Scientist: What surface does this nanobody cover on the PIN domain-containing protein from Moraxella? Here are the sequences.

Target: MNKSCFFDSNILIYAMSDDYPKNQIAQELLNTHHVVISTQVINEFCNVMIKKRYVDFDKLTYIISAFANDYDILTVDTKLAIHALNIKAKYHYSYWDSLMIACALQSNTPILYSEDMHHNHIIENKLTIINPFYKENP

Starting binder: QVQLVESGGGLVRTGGSLRLSCAASGSLSGLVQDKWYRQAPGLQREWIATIFSPNLVFYASSVEGRFTGSRENEETVYLYLNNLEPEDTAVYYCEVTDLEIKETYWGQGTQVTVSS

Predicted complex (target, then binder):
């Protein structure tokens, strides 16, 4: 069952890493959902992959081409930047996290997968932020 | 037009191994994305593997550690199935996308049947 979900850059980065078991969890999510991301996600992914050298630099073009083929990619524009400022004012996330949330809302996805935001936070009664690596501990 | 033909399926006992191949009958660019799927009767098609490079292959948790995917030349991609279980019984399909021209091709499938 392929649900449409929005993904933060950290999920794509884990999928390309050797950090088990997070890499396996990320890989399975990305291949069992209809994936929506933004150009912010692409840029953050490229920056981290270059810095960490998880893949050969010449492979990055191939990976981005595969993402463009497989995923819906939302272009970040000034309307979304303004929406991110409103999200930041209301929910007090960082600007970059608020932009991620604004993009997820614009894409009409019910779930935003991210490790770095508050697990189970519901935004505007429309979007639930899920940390797919979250472990319930008493 | 590129056509893909899967082969290598068959009947094996639990614990057995098979090598599936997916051969292209035409020219693919040097920039391709390979995936394997399977479908058991009455179930939805299940993603098995995505091959990015020889050193980077994503696997479904149901097959991780038992299956290996590899593109060994421009024309053929393989899926090595080890330690097969009856639950692996399905028709196996390859999907190849030529990323240069943004065309996706599927094969007709090859049947794998795992008996006790």
């Amino acid at each position: 069952m392929n649900k449409s979900c929005f993904f933060d850059s950290n999920i794509l980065i884990y999928a390309m890493s050797d950090d088990y078991p997070k890499n396996q969890i990320a890989q399975e999510l990305l291949n069992t959902h209809h994936v929506v991301i933004s150009t912010q996600v692409i840029n953050e992914f490229c920056n981290v992959m270059i810095k960490k050298r998880y893949v050969d630099f010449d492979k990055l073009t191939y990976i981005i081409s595969a993402f463009a083929n497989d995923y819906d990619i939302l272009t970040v524009d000034t309307k979304l930047a303004i929406h991110a400022l409103n999200i930041k004012a209301k929910y007090h996330y960082s600007y970059w996290d608020s932009l991620m949330i604004a993009c997820a809302l614009q894409s009409n996805t019910p779930i935003l997968y991210s490790e770095d935001m508050h697990h189970n936070h519901i935004i505007e009664n429309k979007l639930t932020i899920i940390n797919p690596f979250y472990k319930e501990n008493p | 037009q590129v056509q893909l033909v899967e082969s290598g399926g068959g009947l094996v006992r639990t614990g057995g191994s098979l090598r599936l191949s997916c051969a292209a009958s035409g020219s693919l660019s040097g920039l391709v994305q390979d995936k394997w799927y399977r479908q058991a009767p009455g179930l939805q098609r299940e993603w098995i593997a995505t091959i990015f490079s020889p050193n980077l292959v994503f696997y479904a948790s149901s097959v991780e550690g038992r299956f290996t995917g590899s593109r060994e030349n421009e024309e053929t991609v393989y899926l090595y199935l080890n330690n097969l279980e009856p639950e692996d019984t399905a028709v196996y399909y390859c999907e190849v996308t030529d990323l240069e021209i943004k065309e996706t091709y599927w094969g007709q499938g090859t049947q794998v049947t795992v008996s006790s």

Colleague: A mostly helical one. Numbering each chain sequentially, the binder's CDR2 and nearby framework meet target A15, M16, Q24, Q27, E28 and N31, while CDR1 and CDR3 meet target Y62, S65, A66, N69 and D70. All the structures and outcomes here are computed from predicted interfaces, with nothing measured.

Scientist: Each step mutates the running best, initially the starting binder. What does L31R/V57I/T97S do?

Colleague: Predicted affinity is lower. In CDR1, L31 lies against target Y62, whereas the charged arginine finds no steady partner, though binder V32 picks up that ring. I57 in CDR2 still only grazes target Q27, and S97 in CDR3 gains a hydrogen bond to target N69. Losing the leucine's packing may be the cost, but no mutation is isolated.

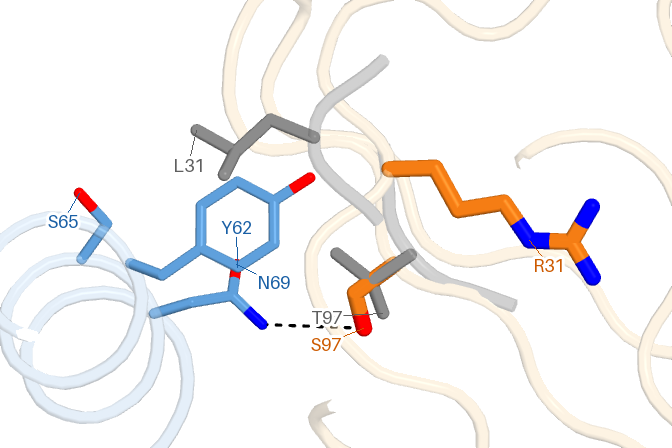
T97S and L31R near target Y62, S65 and N69, with old side chains gray, new ones orange and target residues blue. Each close-up shows one of several predicted models, with close polar atoms joined by dashes; the text goes by what most predictions agree on, which may be fewer bonds.

Scientist: And F58Y/Y59F/L99Y?

Colleague: A large predicted loss, with no reliable binding pose. F58 in CDR2 normally packs against target A15, M16 and Q27, and L99 in CDR3 against target S65, A66 and N69. Tyrosine adds bulk and a hydroxyl at both sites, which might not fit, but blame can't be assigned.

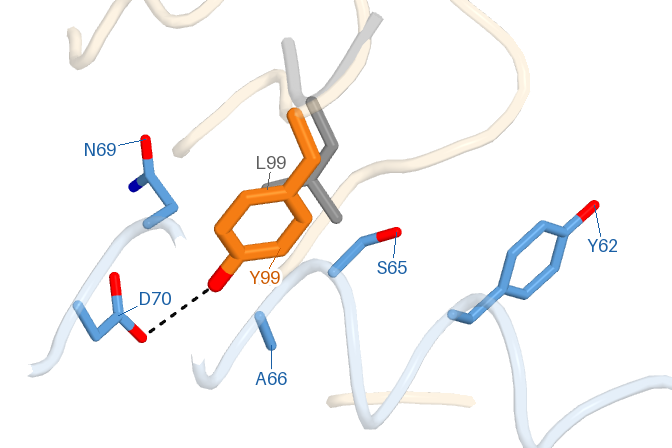
L99Y with target Y62, S65, A66, N69 and D70.

Scientist: What about F58M/Y59H/T97L?

Colleague: That is computed to be unfavorable, and the pose is uncertain. Flexible methionine replaces the flat ring at 58, histidine replaces a tyrosine whose backbone bonds to target Q24, and leucine brings bulk beside target N69. Any could contribute.

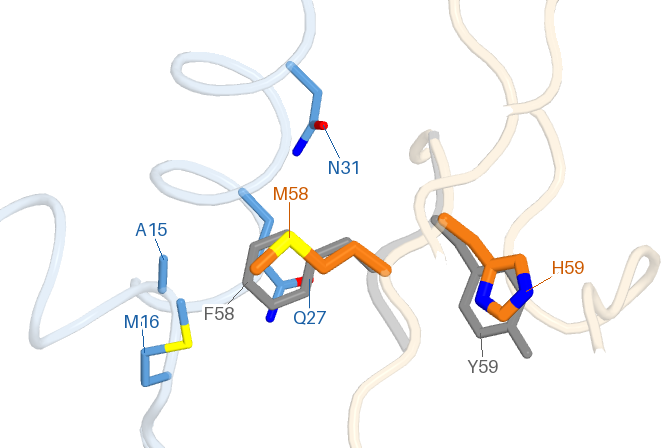
F58M and Y59H with target A15, M16, Q27 and N31.

Scientist: How does L31R/T50Q/F58V fare?

Colleague: The predicted effect is strongly negative, and the binder can't be placed with confidence. Besides changing two hydrophobic contacts, this puts a longer side chain at T50, the CDR2 residue that hydrogen-bonds to target N31.

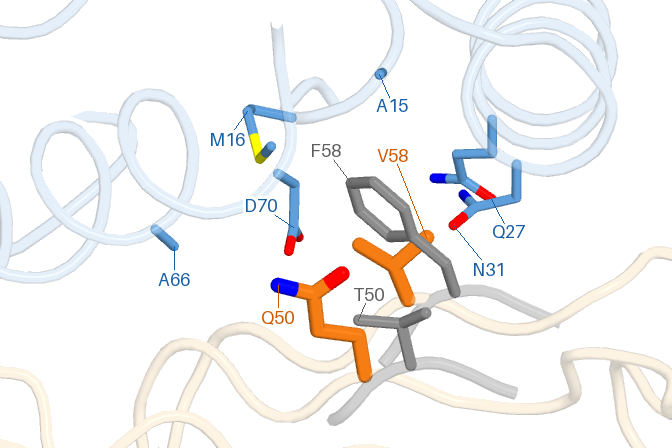
F58V and T50Q with target A15, M16, Q27, N31, A66 and D70.

Scientist: What happens with F58L alone?

Colleague: Predicted affinity is much lower, with no dependable pose. Here one mutation is responsible. Leucine is still hydrophobic, so I infer that the patch at target A15, M16 and Q27 needs phenylalanine's broad, flat shape too.

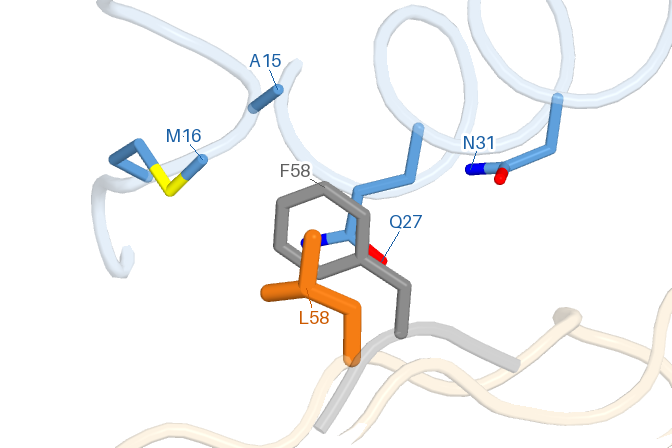
F58L with target A15, M16, Q27 and N31.

Scientist: And L31F/T50P/T97I?

Colleague: It is computed to be very unfavorable, leaving the pose unresolved. Proline lacks the hydroxyl that T50 offers target N31 and may distort the strand, while the other mutations add bulk near target Y62 and N69. Their effects can't be separated.

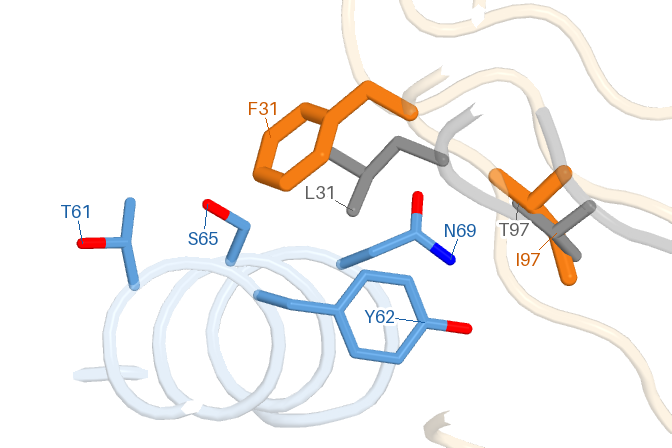
L31F and T97I with target T61, Y62, S65 and N69.

Scientist: What does T104N do in CDR3?

Colleague: Predicted affinity is about the same. The threonine has no steady target contact and the asparagine merely brushes target N69, apparently too little to matter.

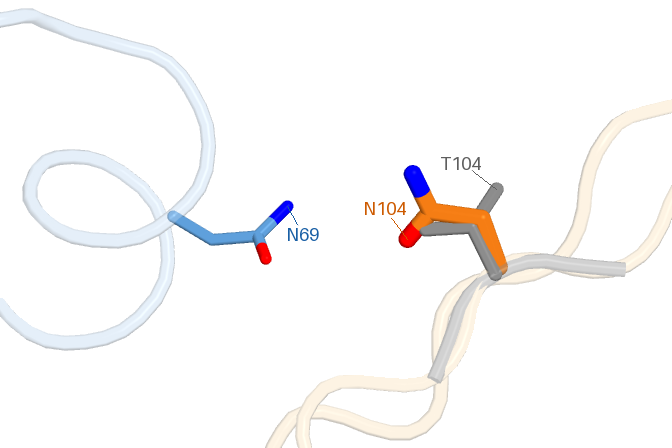
T104N with target N69.

Scientist: And Y59F by itself?

Colleague: The predicted effect is neutral. The hydrogen bond to target Q24 comes from the binder's backbone, so it survives removal of the hydroxyl. That points to F58Y or L99Y as the trouble in the earlier combination.

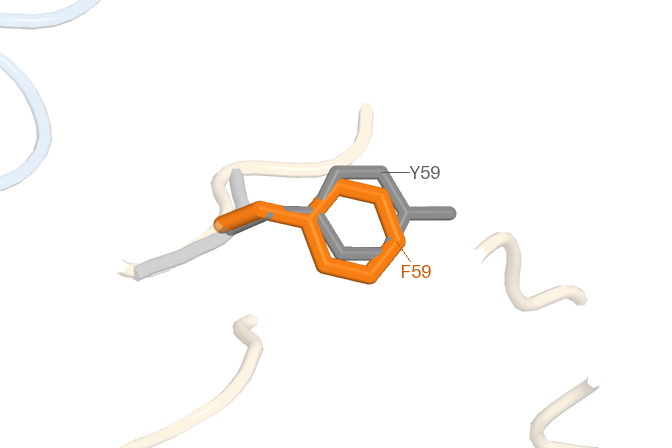
Y59F, with no target residue near enough to draw.

Scientist: How about L99P?

Colleague: The predicted loss is large, and no convincing pose emerges. Leucine reaches across target S65, A66 and N69. Proline is shorter and constrains the backbone, so it could both remove that packing and reshape CDR3.

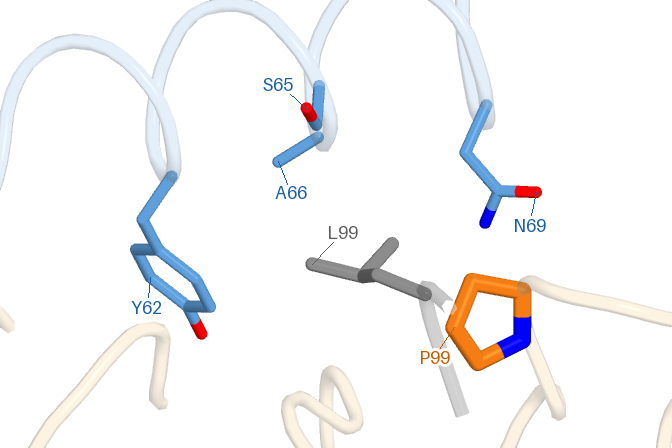
L99P with target Y62, S65, A66 and N69.

Scientist: What comes of T50S/V57L/F58E?

Colleague: Much lower predicted affinity, again without a trustworthy pose. Serine keeps a hydroxyl at 50, and V57 has little contact to lose. I suspect the glutamate, a charge facing the nonpolar target A15 and M16, though this step doesn't isolate it.

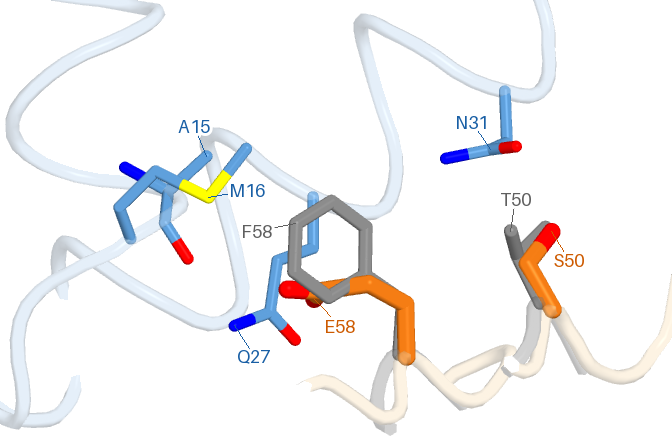
F58E and T50S, laid onto the running best's pose, with target A15, M16, Q27 and N31.

Scientist: And K35I, in CDR1?

Colleague: Its predicted effect is sharply negative, and the binder's placement becomes uncertain. K35 forms a salt bridge with target D70. Isoleucine can't pair with that carboxylate, which suggests the charge pair anchors the interface.

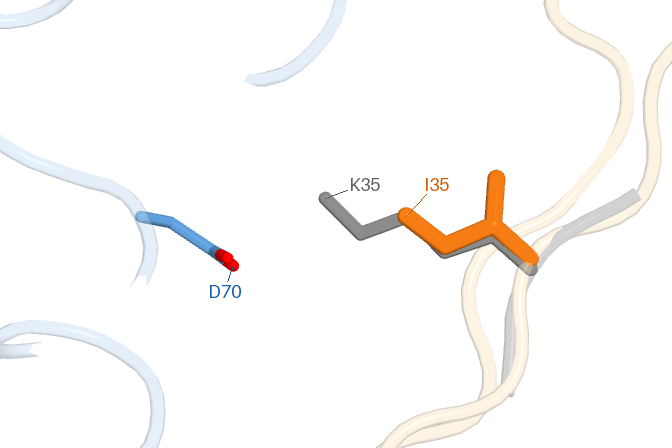
K35I with target D70.

Scientist: What about L31I?

Colleague: There is essentially no predicted change. Isoleucine rests against target Y62 as leucine does, so the exact branching seems unimportant.

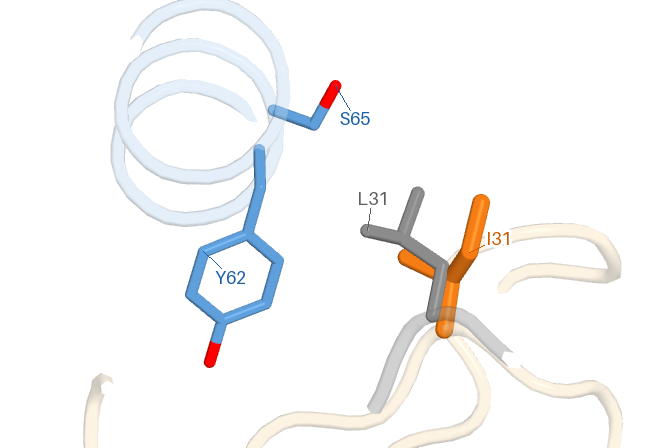
L31I with target Y62 and S65.

Scientist: How does T97S do on its own?

Colleague: It is computed to be favorable and becomes the running best. Serine drops a methyl group, yet both residues make only glancing contact with target N69, and the hydrogen bond from the first step is absent. The contacts don't explain this gain.

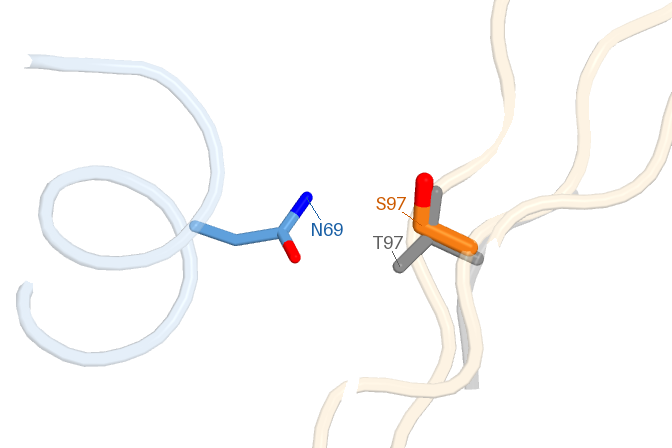
T97S with target N69.

Scientist: From there, what does L31V/F52Y/S97T do?

Colleague: Predicted affinity holds level, so the running best stays. Valine still packs on target Y62, and tyrosine at 52 in CDR2 keeps phenylalanine's contacts with target M16 and Y62. Binder L99 loses its packing on target S65. Since this also undoes T97S, opposing effects could be cancelling.

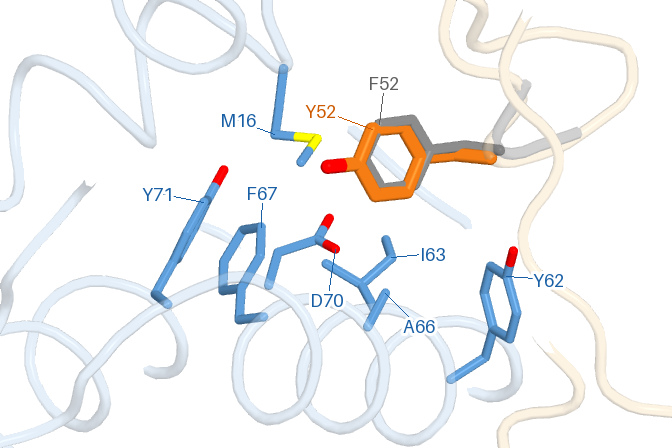
F52Y with target M16, Y62, I63, A66, F67, D70 and Y71.

Scientist: And E103R?

Colleague: The computed effect is negligible. Neither side chain at this CDR3 position holds a target contact, which is probably why reversing the charge matters so little.

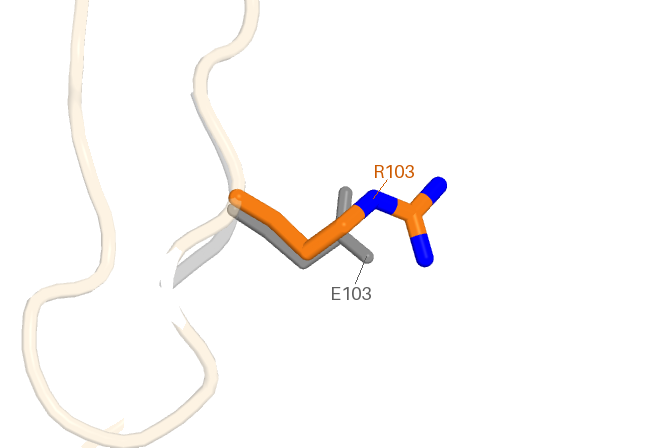
E103R, with no target residue near enough to draw.

Scientist: What about Q33V/K102N/T104N?

Colleague: That brings a predicted gain, and all three are carried forward. In CDR1, Q33 only skims target Y62, A66 and D70, whereas valine sets a compact hydrophobic surface against Y62. N104 now hydrogen-bonds to target N69, which position 102 touches lightly before and after. Binder F52 also trades target M16 for I63. The new packing and hydrogen bond may both help, but no single mutation earns the credit, and T104N alone was neutral earlier.

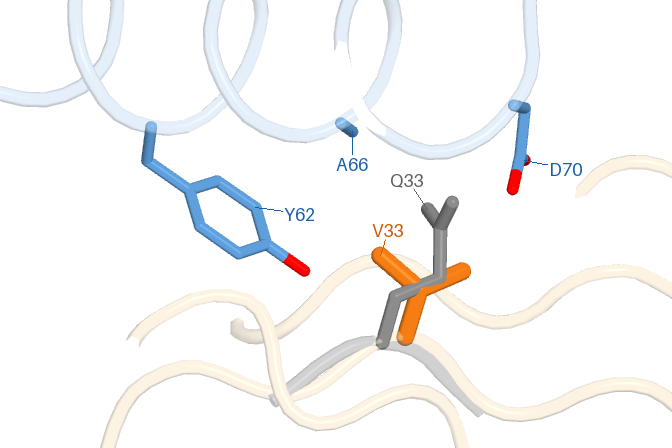
Q33V with target Y62, A66 and D70.

Scientist: How does S53D/L56K/F58Q fare, all in CDR2?

Colleague: The predicted effect is negative. D53 makes a salt bridge with target K59 in place of serine's backbone bond to target Y62. K56 grazes target M16 but loses leucine's light contacts with target V55 and I63. Q58 keeps target Q27 and hydrogen-bonds to target N31, but gives up A15 and M16, while binder F52 loses target I63 and A66. The new polar contacts apparently don't repay the lost packing.

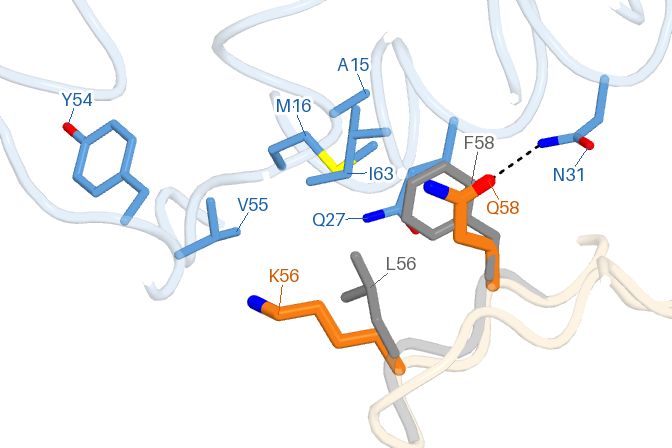
F58Q and L56K with target A15, M16, Q27, N31, Y54, V55 and I63.

Scientist: Which design is best overall?

Colleague: The one carrying Q33V/T97S/K102N/T104N. Its predicted affinity is much higher than the starting binder's, though the modelled interface is only moderately confident.

Final binder: QVQLVESGGGLVRTGGSLRLSCAASGSLSGLVVDKWYRQAPGLQREWIATIFSPNLVFYASSVEGRFTGSRENEETVYLYLNNLEPEDTAVYYCEVSDLEINENYWGQGTQVTVSS

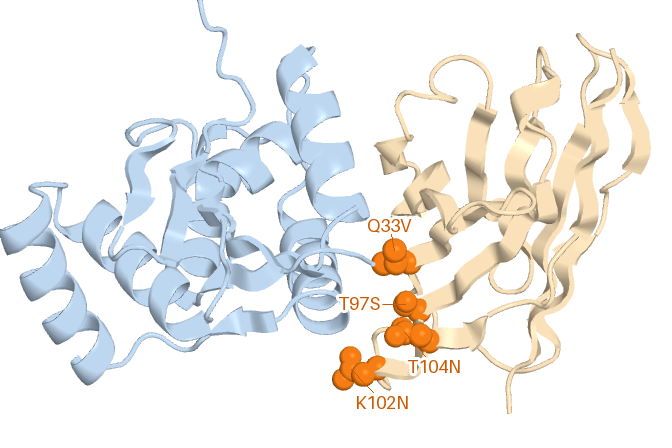
The whole final complex, with the target pale blue, the binder pale orange and side chains that differ from the start as orange spheres.

Scientist: So what does this target want from a binder?

Colleague: The predictions favor phenylalanine at binder 58 over target A15, M16 and Q27, lysine at 35 against target D70, and leucine at 99 along target S65, A66 and N69. Each has a single mutation behind it that causes a large predicted loss.

Around target Y62, they favor hydrophobic packing, with an aliphatic residue at binder 31, valine at 33 and an aromatic ring at 52. Beside target N69, they favor serine at 97 and asparagine at 104, the latter only in combination. The best design also keeps hydrogen bonds from binder W47 and T50 to target N31, from binder S61 to target E28, and from the backbone of binder Y59 to target Q24. There is room for phenylalanine at 59 or a charge reversal at 103.

They argue against replacing F58, even with another hydrophobic residue, removing the charge at 35, putting proline at 99, or trading hydrophobic packing for polar contacts.